Sequence changes in a nanobody against the DDX18 helicase

The target is the ATP-binding domain of the human RNA helicase DDX18: IRPLLEGRDLLAAAKTGSGKTLAFLIPAVELIVKLRFMPRNGTGVLILSPTRELAMQTFGVLKELMTHHVHTYGLIMGGSNRSAEAQKLGNGINIIVATPGRLLDHMQNTPGFMYKNLQCLVIDEADRILDVGFEEELKQIIKLLPTRRQTMLFSATQTRKVEDLARISLKKEPLY

The starting binder is a 118-residue nanobody: QVQLVESGGGLVQPGGSLRLSCAASGFTFSSSYMTWVRQAPGKGPEWIAVIGAYIPLTRTDSTKGRFTISRDNAKNTLYLQMTSLKPEDTALYYCAKISIAQGGYDYRGPGTQVTVSS

The site is largely helical, with a hydrophobic patch (Leu22, Ala23, Ile26, Pro27) and two acidic residues, Glu30 and Glu64. The nanobody meets it with its three binding loops, CDR1 to CDR3, and framework residue Trp47. Numbering runs sequentially along each chain, with no antibody scheme.

All structures and binding effects here are computed, not measured, and may be mistaken. Every replacement is in the binder, and each mutant is compared with the working design, the best so far.

1. Is the Ile55Gln mutant worth synthesizing for tighter binding? Prediction: No, it probably binds far worse. In CDR2, Ile55 rests against the target's Glu30 and Val33, and its backbone hydrogen-bonds to Glu30. With glutamine, the binder finds no reliable placement, which suggests that this spot suits a nonpolar side chain.

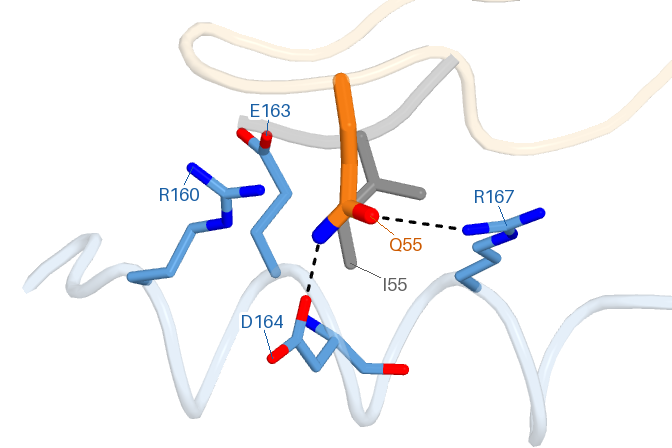
Ile55Gln, with the old binder overlaid on the new pose: old side chain gray, new one orange, and target Arg160, Glu163, Asp164 and Arg167 blue. Dashes in these pictures mark polar contacts in a single prediction; the text goes by what most predictions agree on, which may be fewer bonds.

2. Would the nanobody bind better or worse after Ile100Val? Prediction: Better. This CDR3 isoleucine touches the target's Leu5, Leu10 and Pro27, while the shorter valine keeps only Pro27. The contacts do not explain the gain. Val100 enters the working design.

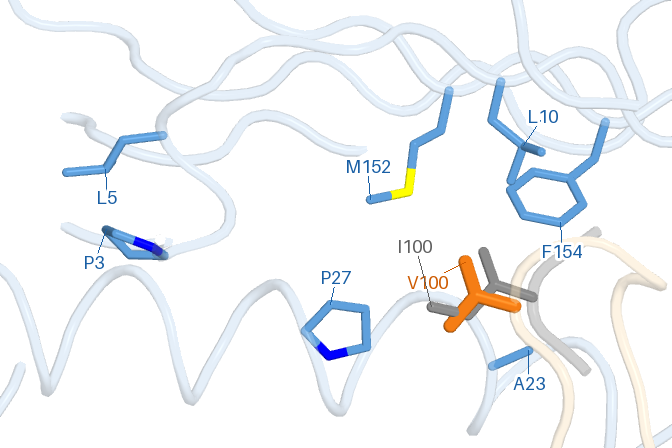
Ile100Val with target Leu5, Leu10 and Pro27.

3. Is it true that Gly103Ala with Tyr105Phe would leave binding unaffected? Prediction: No, binding should rise. In CDR3, Gly103 only grazes the target, whereas alanine's methyl group meets target Lys20 and Phe154. Phe105 gives up tyrosine's hydrogen bond to target Ser18, keeps Gly19 and adds Leu22. Better nonpolar packing may be the reason, though neither replacement is tested alone. Both are kept.

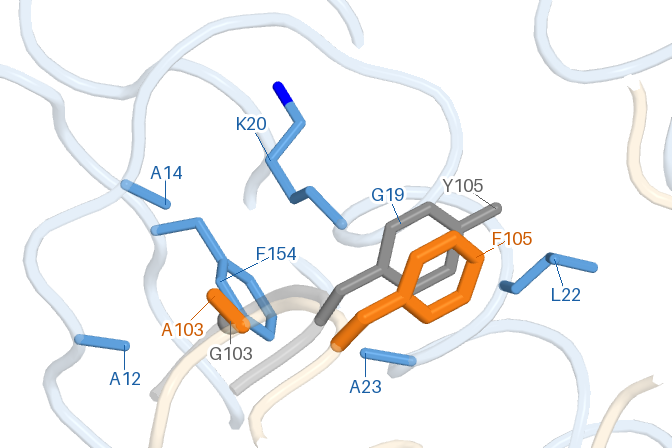
Gly103Ala and Tyr105Phe with target Gly19, Lys20, Leu22 and Phe154.

4. Would Thr58Met compromise the binder's hold on the target? Prediction: Yes, it likely would. Thr58 in CDR2 makes little contact, while methionine reaches target Ile26 and Leu65. However, binder Leu57 loses Ile26 and binder Tyr54 loses target Lys34, so the longer side chain may gain its place at its neighbours' expense.

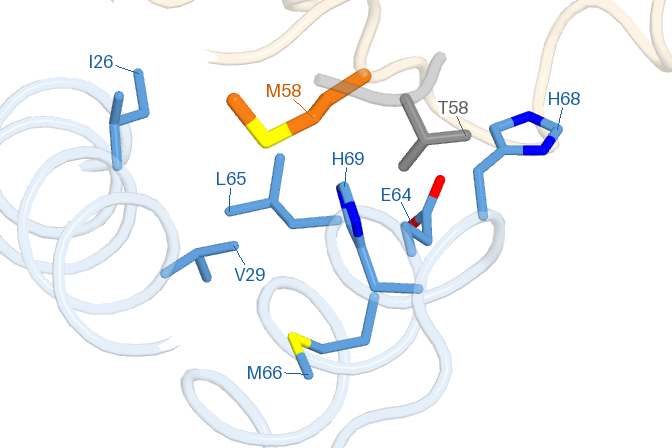
Thr58Met with target Ile26, Glu64 and Leu65.

5. Is a mutant combining Tyr33Leu and Ile55Met worth making? Prediction: No, it probably binds worse. In CDR1, leucine loses tyrosine's hydrogen bond to the target's Pro3 backbone and trades Pro27 for Ile1. Met55 keeps the backbone bond to target Glu30 but stops packing against it. Either change could be responsible.

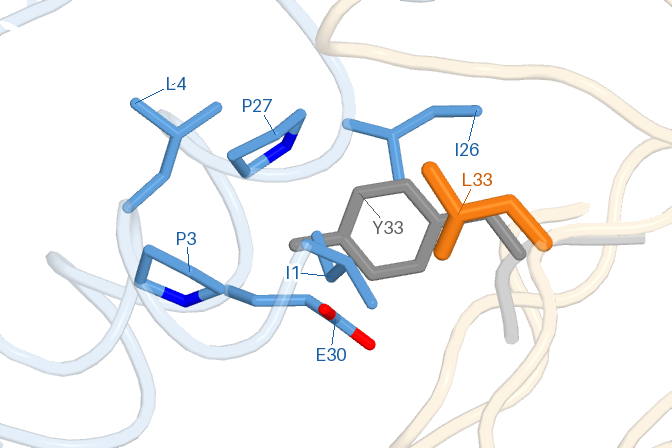
Tyr33Leu with target Ile1, Pro3, Ile26 and Pro27.

6. Would binding be better or worse after Gly52Asn? Prediction: Worse, apparently. Glycine hardly engages the target, and asparagine adds a hydrogen bond to target Glu30. But binder Ala53 and Tyr54 lose their backbone bonds to that glutamate, so the new side chain seems to compete with its own loop.

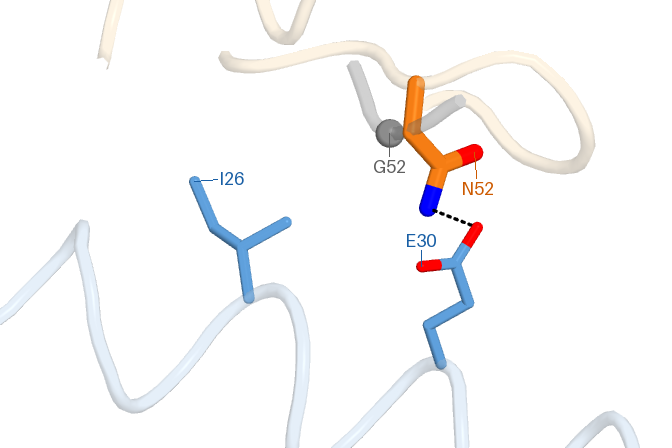
Gly52Asn with target Ile26 and Glu30.

7. Is it true that Ala53Leu would make no difference to binding? Prediction: No, binding would drop. Leucine retains alanine's backbone bond to target Glu30 and also reaches Ile1. Meanwhile, binder Trp47 and Ile55 lose target Leu65 and Val33, respectively, perhaps because the added bulk shifts the nanobody.

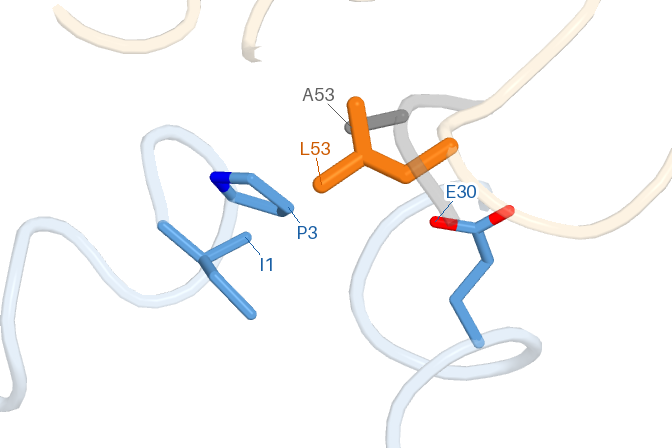
Ala53Leu with target Ile1, Pro3 and Glu30.

8. Would Ser31Asp weaken the binder's hold? Prediction: Unlikely; the hold would probably tighten slightly. Neither residue at this CDR1 position contacts the target consistently, and small shifts elsewhere offer no clear explanation. Asp31 is carried forward.

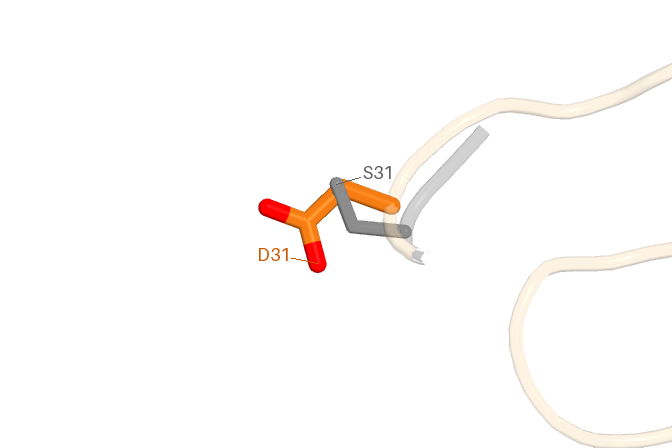
Ser31Asp, with no target residue close enough to draw.

9. Is Val50Leu with Arg59Asn worth synthesizing for a tighter grip? Prediction: No, it probably binds far worse. Val50 lies against target Leu22 and Ile26, but leucine keeps only Ile26. Asn59 hydrogen-bonds to target Glu64, which arginine only skims in the working design. Binder Ile98 also loses Leu22. Poorer packing, the lost positive charge or both could be at fault.

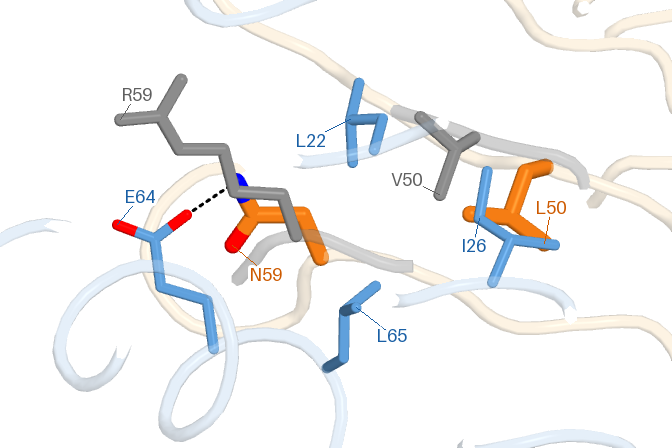
Val50Leu and Arg59Asn with target Leu22, Ile26 and Glu64.

10. Would the nanobody bind better or worse with Ile98Trp and Gly104Val? Prediction: Far worse, apparently. In CDR3, Ile98 fits against target Leu22 and Ala23, and Gly104 brushes target Gly19, Lys20 and Ala23. The mutant's modelled position is too uncertain to assign contacts. Both replacements add bulk, so crowding is plausible.

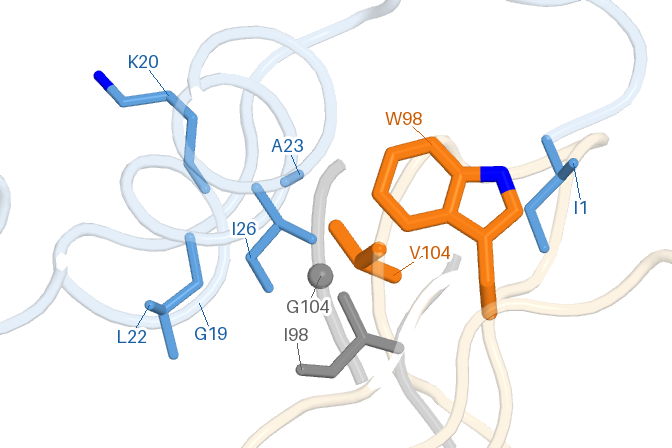
Ile98Trp and Gly104Val with target Gly19, Leu22 and Ala23.

11. Is it true that Arg59Asn alone would leave binding unaffected? Prediction: No, binding would drop sharply. Both side chains make only glancing contact with target Glu64, while binder Ile98 again loses target Leu22. Arginine forms a salt bridge with Glu64 in the starting model, so its charge may still matter. This replacement could account for mutant 9 without Val50Leu.

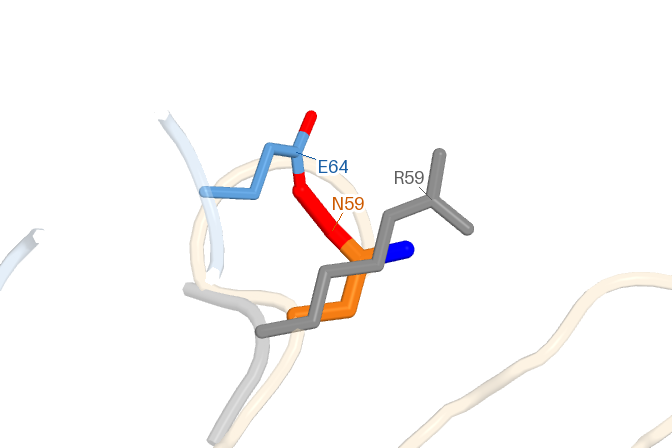
Arg59Asn with target Glu64.

12. Would Pro56Ser with Leu57Thr compromise the hold? Prediction: Unlikely; it would probably tighten. Pro56 and Leu57 have little or no contact in the working design. Ser56 also stays free, but Thr57 nestles against target Leu65 and hydrogen-bonds to its backbone. Threonine's methyl and hydroxyl groups suit that double role, though removing a rigid proline may help too. Both join the working design.

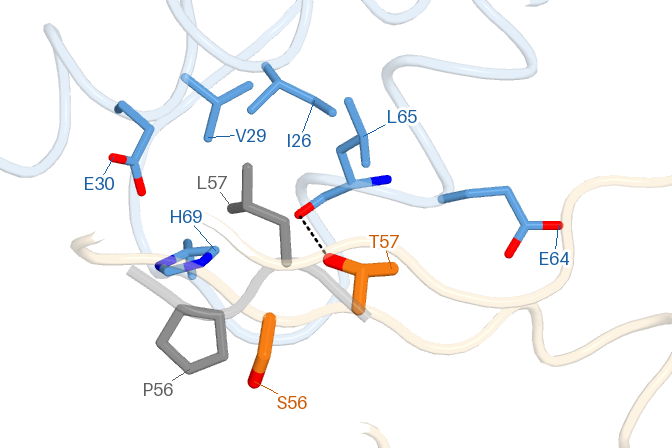
Pro56Ser and Leu57Thr with target Ile26, Leu65 and His69.

13. Is the mutant with Tyr54Trp and Ile55Ser worth making? Prediction: No, it probably binds far worse. Tryptophan still lies against target Glu30 and Lys34, but serine gives up isoleucine's packing with Val29, Glu30 and His69. Both positions lose their backbone bonds to Glu30. This echoes mutant 1 in disfavouring a polar residue at binder position 55, although tryptophan may share the blame.

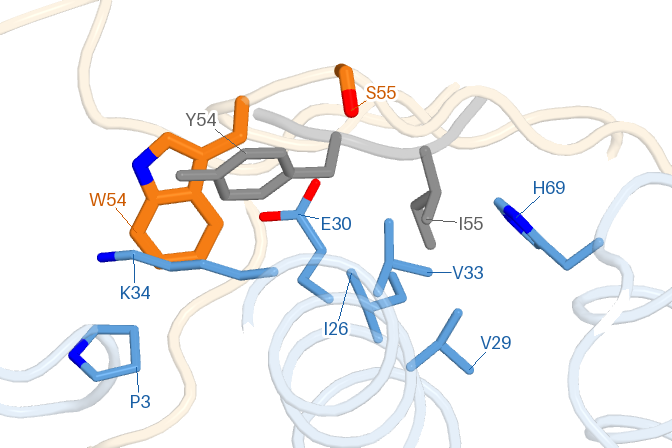
Tyr54Trp and Ile55Ser with target Val29, Glu30, Val33 and Lys34.

14. Would binding be better or worse after Ser56Asn? Prediction: Neither, it should be similar. Serine has no lasting contact and asparagine merely grazes target His68, so this side chain probably contributes little. Ser56 stays.

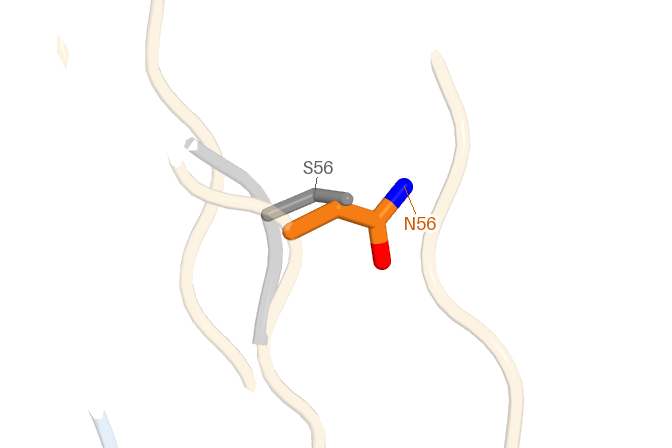
Ser56Asn, with no target residue near enough to show.

15. Is it true that Tyr33Ile with Gly104Asp would leave binding unchanged? Prediction: No, binding would fall steeply. Isoleucine preserves tyrosine's contacts with target Ile26 and Pro27 but loses Glu30. Asp104, like glycine, only skirts target Gly19, Lys20 and Ala23. The missing ring or a poorly accommodated charge could explain the drop.

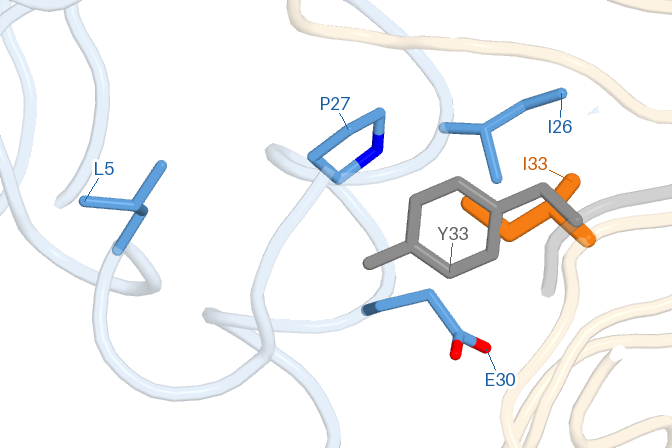
Tyr33Ile with target Ile26, Pro27 and Glu30.

16. Would Val100Ile loosen the binder's hold? Prediction: Unlikely; the hold probably stays the same. Valine touches target Pro27, and isoleucine adds Ile1, Leu10, Met152 and Phe154 without evident benefit. Valine's advantage in mutant 2 may therefore depend on the surrounding sequence. Val100 stays.

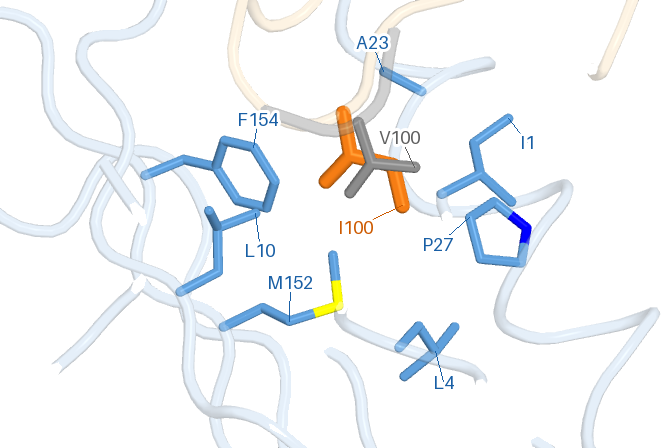
Val100Ile with target Leu10, Pro27, Met152 and Phe154.

The best design overall is mutant 12, carrying Ser31Asp, Pro56Ser, Leu57Thr, Ile100Val, Gly103Ala and Tyr105Phe. It is predicted to bind far better than the start, and its interface is modelled with confidence.

Its sequence is: QVQLVESGGGLVQPGGSLRLSCAASGFTFSDSYMTWVRQAPGKGPEWIAVIGAYISTTRTDSTKGRFTISRDNAKNTLYLQMTSLKPEDTALYYCAKISVAQAGFDYRGPGTQVTVSS

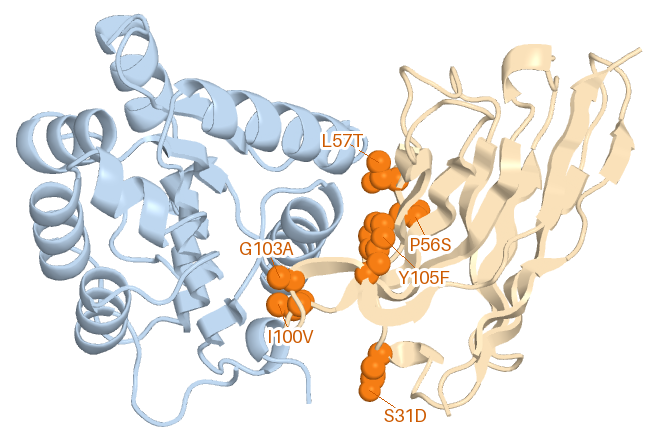
The final complex, with the target pale blue, the binder pale orange and the changed side chains as orange spheres.

What does this target want from a binder? The predictions favor a CDR2 whose backbone at positions 53 to 55 hydrogen-bonds to target Glu30, with small residues at 52 and 53, tyrosine at 54 and nonpolar isoleucine at 55. They also favor binder Arg59 near target Glu64, and the Ser56 and Thr57 pair, whose threonine engages target Leu65.

Over the hydrophobic patch, the favored binder keeps aromatic Tyr33 and Trp47 alongside aliphatic Val50 and Ile98. Its CDR3 pairs small Ala103 with nonpolar Phe105, and in the final sequence accepts valine or isoleucine at 100.

The predictions argue against larger side chains at binder positions 52, 53 and 58, polar ones at 55, and asparagine at 59. Changes at 33, 98 and 104 also fare poorly, though they appear only in pairs. A new contact is a weak reason to keep a replacement when it costs the contacts around it.